User: The target is small ribosomal subunit protein uS8 from Neurospora crassa.

Target sequence: MVRTSVLHDALNSINNAEKAGKRQVLIRPSSKVIIKFLQVMQKHGYIGEFEEVDDHRSGKIVVQLNGRMNKCGVISPRYNVRLAELEKWVVKLLPARQFGYVILTTSAGIMDHEEARRKHVSGKIIGFFY

Starting antibody Fv, numbered sequentially along each chain: VH: QVQLQESGPGLVKPSETLSLTCTVSGFMDPVVLWHWVRQAPGKGLEWLGVINRNGRTRYNTPFTSRLTISVDTSKNQFSLKLSSVTAADTAVYYCARSYKNGIDHWGQGTLVTVSS VL: EIVLTQSPDFQSVTPKEKVTITCRASQSIYKYLHWYQQKPDQSPKLLIKHASTLQSGIPSRFSGSGSGTDFTLTINSLEAEDAATYYCQQTYGRVSTFGQGTKLEIK

Predicted complex (target, then binder):
């Protein structure tokens, strides 16, 4: 079995838990990328609170689910995206322009595509949710 | 093949609540969105709002205080409630499905008349 | 609110001729513009998505073009069955809107 990224495993766990109607999900391991991604999801109301738990290893995250996540996923490879090209990705990945977010890693941090436009930054696409 | 069918009362009294249900044949795919659109007799199309499978909604601005769209995936249904109706709300009401922004499936429409 | 203005409101046309309908947006909407056909007493039917993408089952005489604020729907050789009202729709804004419609009749 080829191991995928820890971000992919984390988002897949969220998808499966939401599909099963669970109210929470455990994510292992924790990482800064996963935390930043969750922060964007929480900011837009797609998940509830989450808490990082120090287990003196790679860490764990307990995420409260509210049933509002339809899907989240990783884009691999992490393509470079110019701001002019961003709208094509929105059309490709999201069900509609008004629903969901494309997530980028930029020199100014991990952010959604609306923030990237406001800050006039671009970078690499890492995932999406809706 | 997805099919949509509107159901509900065809006559509603002023000030009451217009209530419609759309029954969807087939899987309510997470990637698609579910719309209500209406058309007053002899007039153009008016977009009312949209809901996704998980209950997130967007409403047209004049309707934000009166319109509620809800979804019940266990019954493959989504619904419209429009409160405090007047004669101006008389229209054919369509339920519809969109994929990647375009509305590619429409119900047959149901006429709702608001009259004393 | 993003206003879509169609032109003309009404047109009487001869079969086999080329017909062009325009839709102008009050602000740039990139390519989030879709075209629908509605025949009397029928539901609308999606013709073109994202300005220019012809939908499955739609005759190739229909085409769309444009980006930004100015969009066109073209019927290259009008058939009698194309008599209908045509609407454009934008899905760029938080709120979607339709144009006022263009009615085509056969002479």

Reply: All structures and outcomes here are computed predictions, with no experimental confirmation.

User: Which direction does affinity for the target move with VH T57→F?

Reply: Nowhere; predicted affinity stays about level, and the starting design remains the template. Threonine and phenylalanine both only graze target F99 from this CDR-H2 position, so the larger ring appears to find little extra surface to cover.

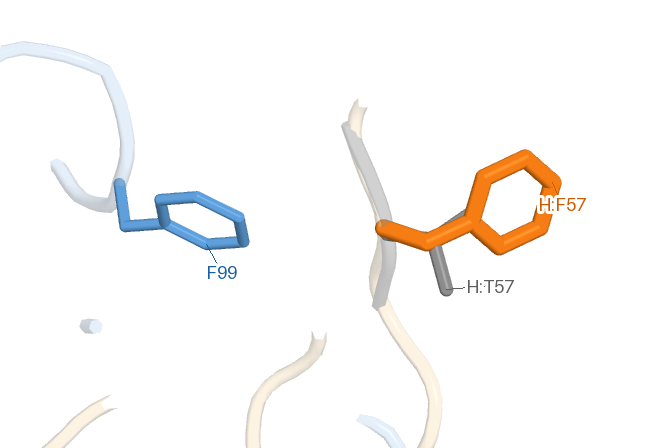
VH T57→F beside target F99, with the old side chain gray, the new one orange and the target blue. Only one of the repeated predictions is pictured each time, with dashes for its possible hydrogen bonds; the discussion ignores those that don't recur across predictions.

User: Does VH R58→E make this a weaker binder?

Reply: Not weaker, just about equivalent in the prediction, so the template stands. In CDR-H2, arginine hydrogen-bonds to the backbone of target Q98 and rests against F99. Glutamate keeps only the packing, but VH R56 takes up a bond to that same backbone, which may compensate.

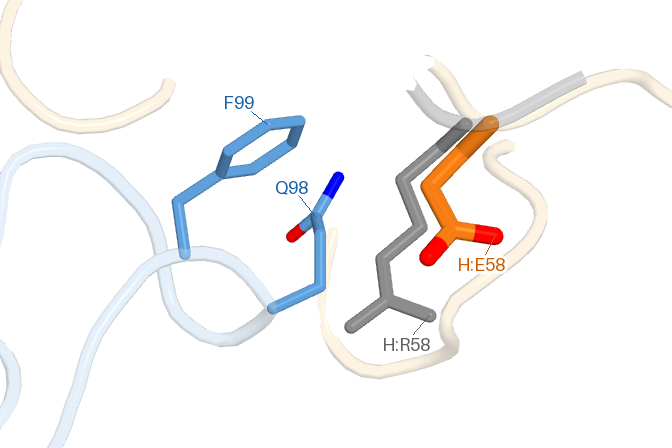
VH R58→E with target Q98 and F99.

User: True or false: relative to the template, VL Y92→Q would favor binding.

Reply: False; it is predicted to disfavor binding. This CDR-L3 tyrosine lies against target R97 and hydrogen-bonds to it through both backbone and side chain. Glutamine hardly reaches it. An aromatic ring offers arginine a broad, flat surface, which a flexible amide may replace poorly.

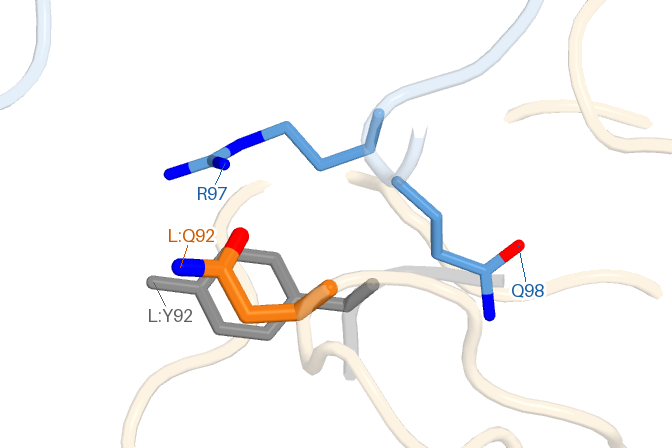
VL Y92→Q with target R97 and Q98.

User: Is the VL T91→S candidate better, worse or the same as the template?

Reply: About the same in predicted binding, and it is not kept. Threonine's backbone bonds to target Q98, whereas serine only skims target R97. That bond seems dispensable, or is offset as VH contacts shift.

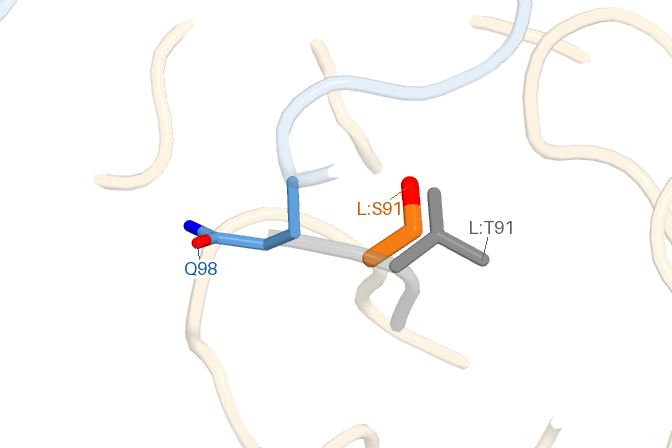
VL T91→S with target Q98.

User: Which way does affinity move with VL Y32→N?

Reply: It is predicted to stay put, so the template does too. The CDR-L1 tyrosine hydrogen-bonds to target E87 and packs against E87, V91 and R97. Asparagine retains only the hydrogen bond. New VH packing on target P95, A96 and Q98 may make up for the missing ring.

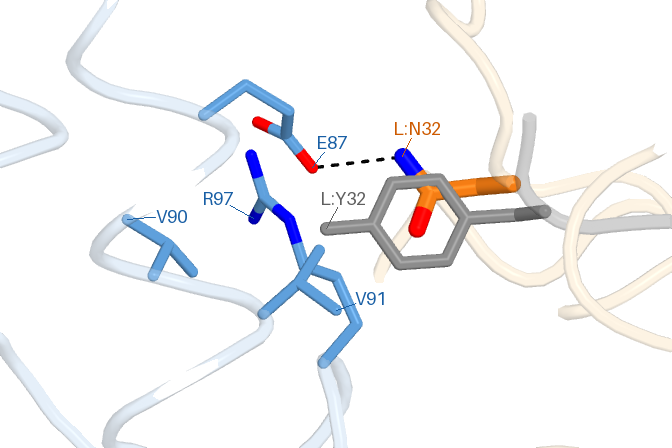
VL Y32→N with target E87, V90, V91 and R97.

User: Might VH N54→S make this a weaker binder?

Reply: Not weaker; slightly stronger, in fact, by prediction, and this candidate becomes the template. The CDR-H2 asparagine bonds to the target's G67 backbone and to N70. Serine bonds to the target's R68 backbone instead, and engages N70 through both its own backbone and its hydroxyl. The shorter side chain may let the loop settle more snugly. VH V31 also gains contact with target Y130.

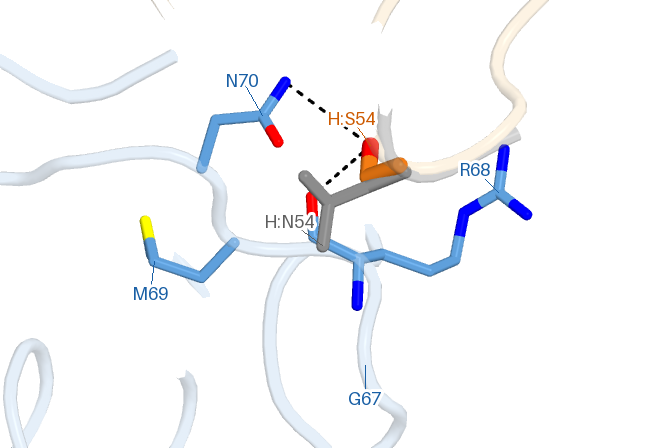
VH N54→S with target G67, R68, M69 and N70.

User: True or false: VH N101→D would favor binding over the new template.

Reply: False; predicted binding weakens. The CDR-H3 asparagine sits against target A96 and shares a backbone-to-backbone bond with P95. Aspartate keeps the packing but bonds to the backbone of target R97 instead, while VH R58 and VL Y92 each lose a bond nearby. A charge may be costly to bury against this loop.

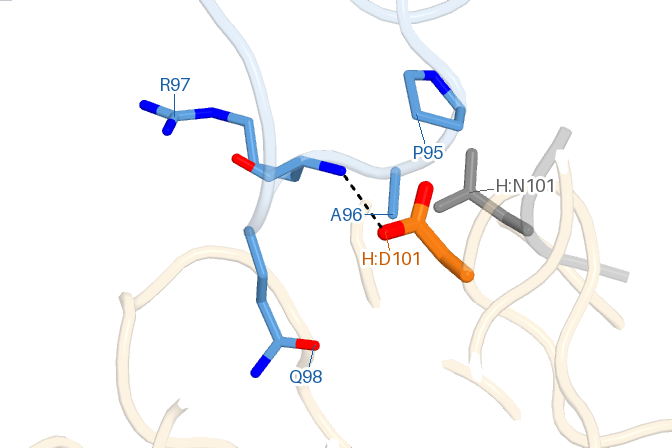
VH N101→D with target P95, A96, R97 and Q98.

User: Is VH R53→Y/S54→N better, worse or the same for binding?

Reply: About the same, as modelled, and the template is unchanged. At VH 53, arginine brushes target N70 and tyrosine has no consistent partner. At VH 54, asparagine trades serine's bond to the target's R68 backbone for one to G67, still engaging N70. Since serine alone is slightly favored, tyrosine may offset its loss, though no contact shows how.

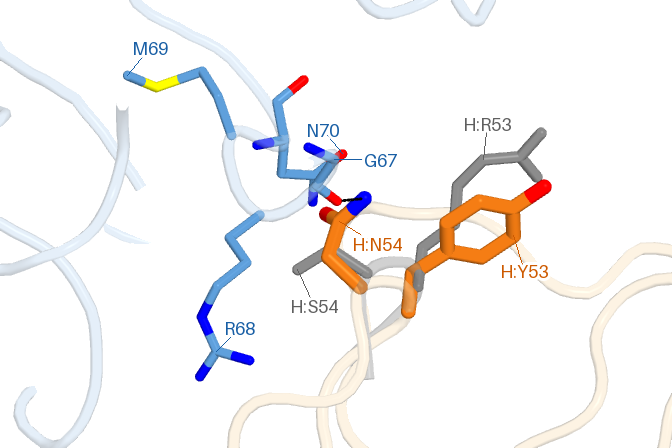
VH R53→Y/S54→N with target G67, R68, M69 and N70.

User: Which direction does affinity move with VL Y92→Q, now that the template carries VH S54?

Reply: Downward, by prediction. This time glutamine preserves tyrosine's hydrogen bonds to target R97 and Q98, as well as the packing on R97. Some VH packing on target Y130 and A96 disappears, but the local contacts do not explain the drop.

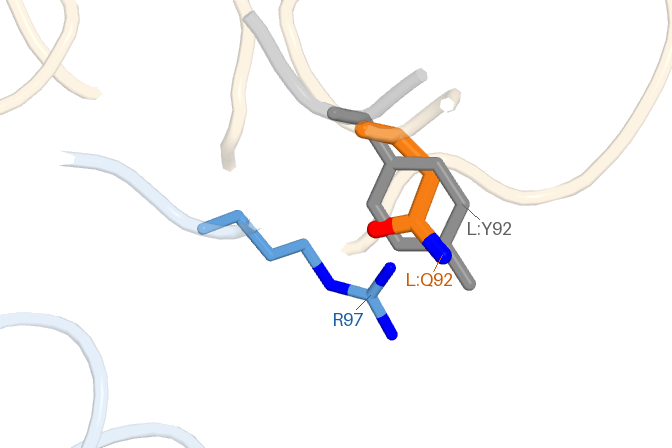
VL Y92→Q with target R97.

User: Would VH N52→P make the binder weaker?

Reply: Yes, a weaker binder is predicted. Both residues lean on target F99, but VH P30 and S54 rearrange their contacts around target R68 and N70. Proline restricts the backbone and lacks an amide hydrogen, so it may distort CDR-H2.

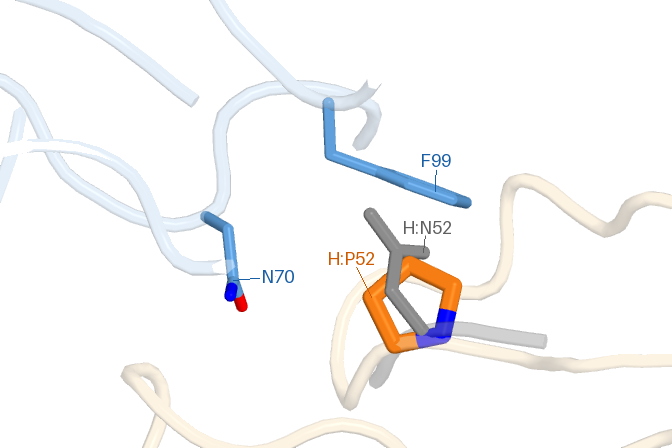
VH N52→P with target N70 and F99.

User: True or false: VH R56→I would favor binding.

Reply: False; predicted binding is essentially unaffected, and arginine stays. It bonds to the backbone of target H44 and packs against Y46 and F99, but lies near the like charge of target R68. Isoleucine gives up the bond and packs against the target's Y46, R68 and F99. Relief from repulsion may balance the lost bond.

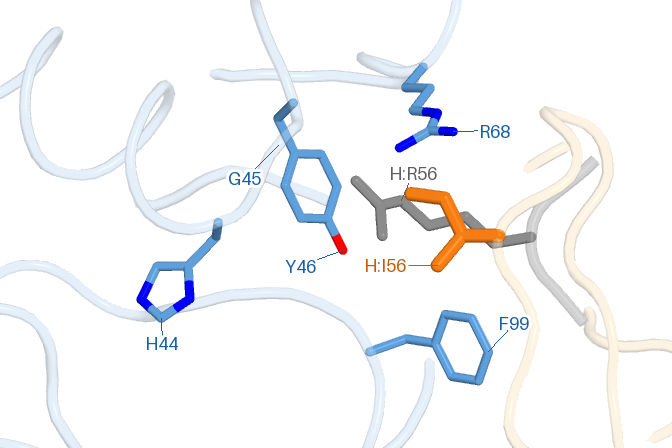
VH R56→I with target H44, G45, Y46, R68 and F99.

User: Is VL Y92→E better, worse or the same as the template?

Reply: Worse in predicted binding. Glutamate forms a salt bridge with target R97 but loses tyrosine's packing and backbone bond there. As with glutamine, the result suggests that a polar partner for this arginine cannot stand in for the ring.

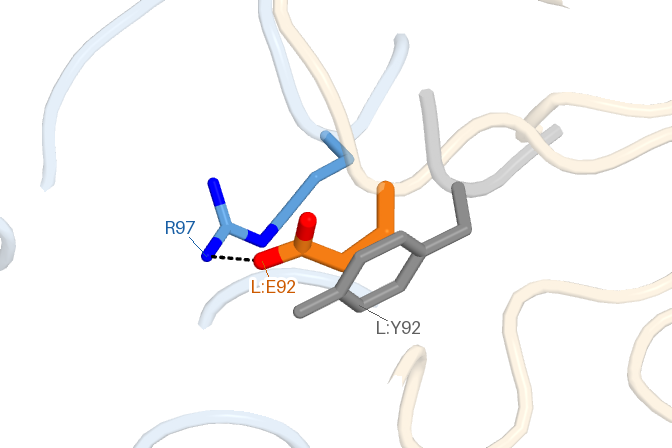
VL Y92→E with target R97.

User: Which way does affinity go with VH N52→E/R53→Y?

Reply: Slightly upward in the prediction, making this the template. Glutamate keeps asparagine's contact with target F99 and, being longer, adds a hydrogen bond to target N70. Tyrosine, like arginine before it, only grazes that residue. Elsewhere, VL R94 gains a salt bridge with target E114. The glutamate's bond is a plausible contributor, but this candidate cannot separate the two substitutions.

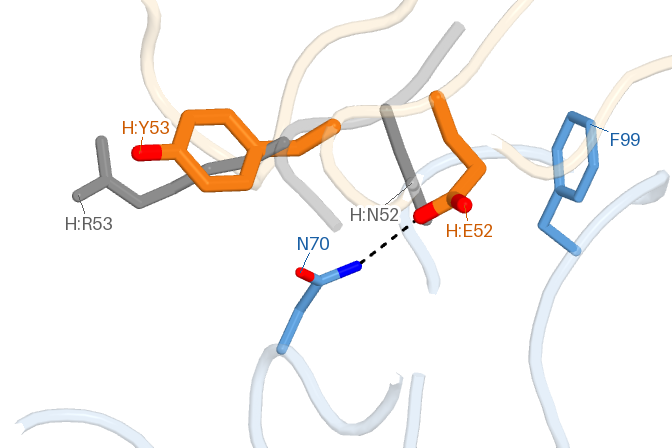
VH N52→E/R53→Y with target N70 and F99.

User: Does VH R58→N/VL Y92→E make it a weaker binder?

Reply: Yes, weaker as modelled. Asparagine loses arginine's bond to the target's Q98 backbone and most of its contact with F99. Glutamate packs against target R97 and forms a salt bridge with it. Removing the tyrosine is unfavorable by itself, so that is the likelier cause, though either substitution could contribute.

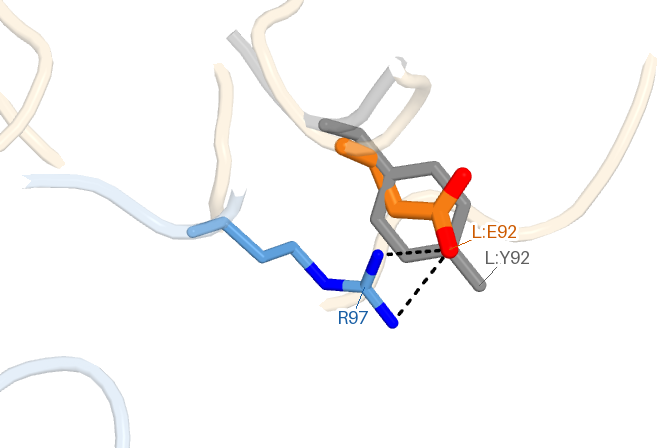
VL Y92→E with target R97.

User: True or false: VH L33→V would favor binding.

Reply: True; predicted binding improves, and this candidate becomes the template. Both side chains reach from CDR-H1 to target A96 and F99, so the local contacts leave the gain unexplained. The smaller, beta-branched valine may fit this nonpolar patch more easily. Meanwhile, VH R58 gains packing on target Q98, and VL Y32 adds a bond to the backbone of target E87.

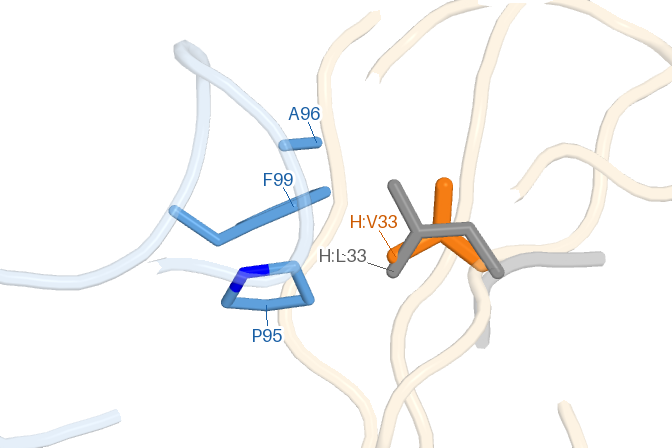
VH L33→V with target P95, A96 and F99.

User: Is VH R58→Y better, worse or the same as this template?

Reply: About the same by prediction, and it is not carried forward. Tyrosine covers target Q98 and F99 as arginine does, without the bond to the Q98 backbone. That bond again appears to matter little.

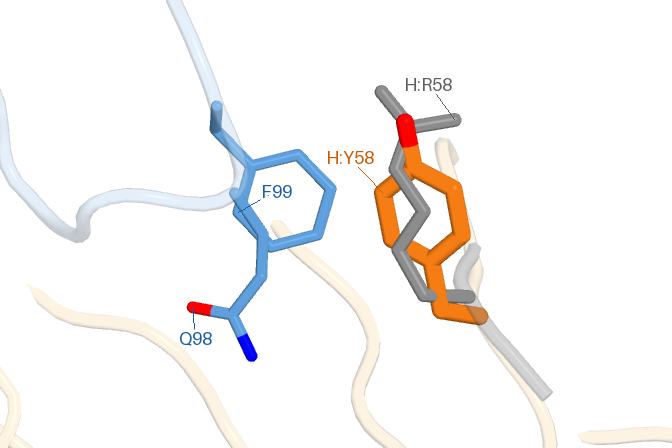
VH R58→Y with target Q98 and F99.

User: Where does affinity move with VH R58→K?

Reply: Nowhere much; predicted affinity holds, and the template keeps arginine. Lysine retains the charge and the packing on target Q98 and F99 but drops the hydrogen bond. The salt bridge from VL R94 to target E114 also goes, suggesting that it is not essential either.

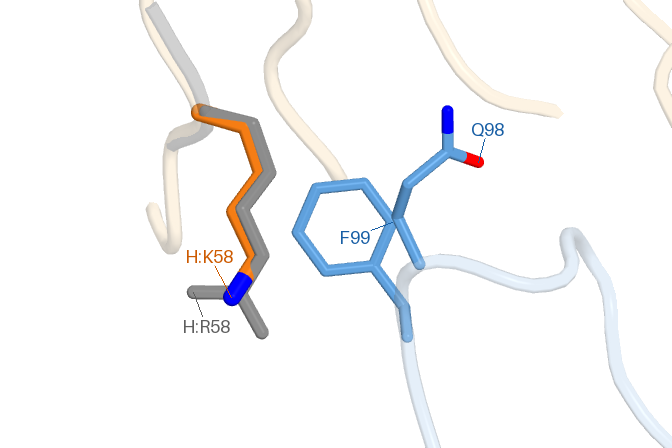
VH R58→K with target Q98 and F99.

User: Might VH E52→I/R56→L weaken the binder?

Reply: Yes, it is predicted to be far weaker. Isoleucine still touches target F99, and leucine still lies against the target's Y46, R68 and F99. Gone are glutamate's hydrogen bond to target N70 and arginine's bonds to the target's G45 and R68 backbones. Two nonpolar replacements may leave these polar groups poorly satisfied. Isoleucine is tolerated at VH 56 in an earlier template, which points toward VH 52, but neither substitution is isolated here.

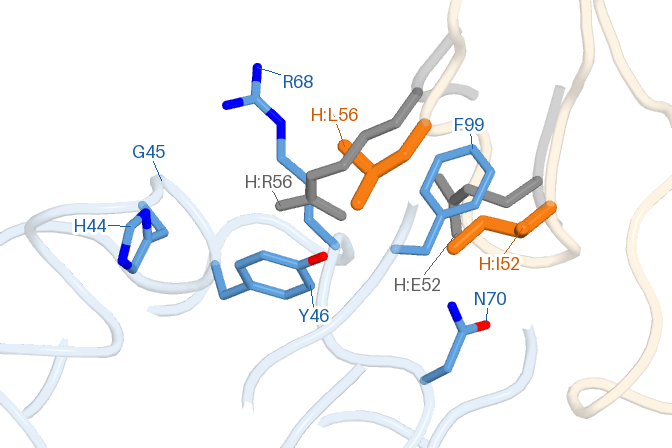
VH E52→I/R56→L with target G45, Y46, R68, N70 and F99.

User: True or false: VH E52→S would favor binding.

Reply: False; it is expected to disfavor binding. Serine keeps contact with target F99 but loses the bond to N70, probably for lack of reach, and VH R56 lets go of target R68. With VH Y53 unchanged, this supports a contribution from the glutamate itself.

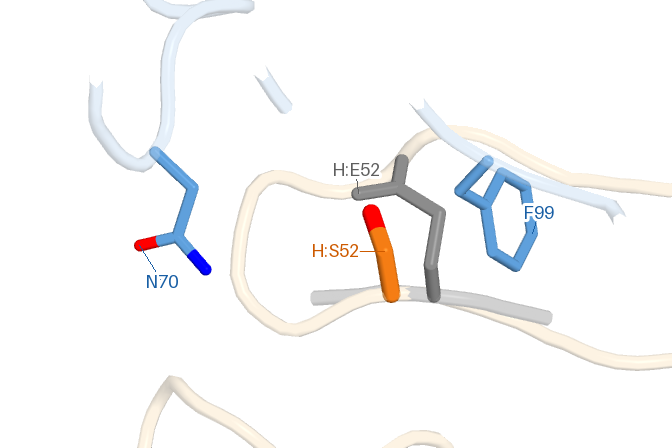
VH E52→S with target N70 and F99.

User: Which candidate is best overall?

Reply: The one carrying VH L33→V/N52→E/R53→Y/N54→S, with VL unchanged. It is predicted to bind far better than the start, and its interface is modelled with confidence.

Its sequence: VH: QVQLQESGPGLVKPSETLSLTCTVSGFMDPVVVWHWVRQAPGKGLEWLGVIEYSGRTRYNTPFTSRLTISVDTSKNQFSLKLSSVTAADTAVYYCARSYKNGIDHWGQGTLVTVSS VL: EIVLTQSPDFQSVTPKEKVTITCRASQSIYKYLHWYQQKPDQSPKLLIKHASTLQSGIPSRFSGSGSGTDFTLTINSLEAEDAATYYCQQTYGRVSTFGQGTKLEIK

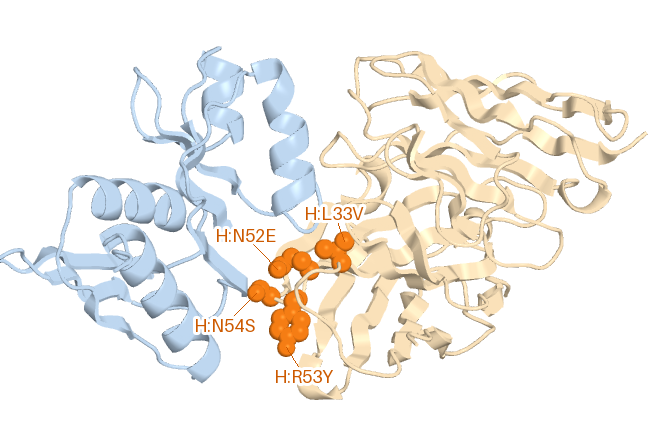
The whole final complex, with the target pale blue, the binder pale orange and side chains that differ from the start as orange spheres.

User: What does this target want from a binder?

Reply: The predictions favor a binder that surrounds the target's P95 to F99 loop and offers hydrogen bonds around its R68 and N70. Against target A96 and F99, they prefer compact, nonpolar valine to leucine at VH 33. Toward target N70, they prefer glutamate's reach at VH 52 and, slightly, serine's small hydroxyl at VH 54. Against target R97, they favor tyrosine's aromatic ring at VL 92. In CDR-H3, neutral VH N101 suits the target's backbone, and VH K100 bonds to the backbone of target V91, K92, L94 and P95, though no substitution tests it.

VH 57, VH 58, VL 32 and VL 91 tolerate the single substitutions tried, as does VH 56. The predictions argue against glutamine or glutamate at VL 92, even with a salt bridge, aspartate at VH 101, proline or serine at VH 52, and above all making VH 52 and 56 nonpolar together.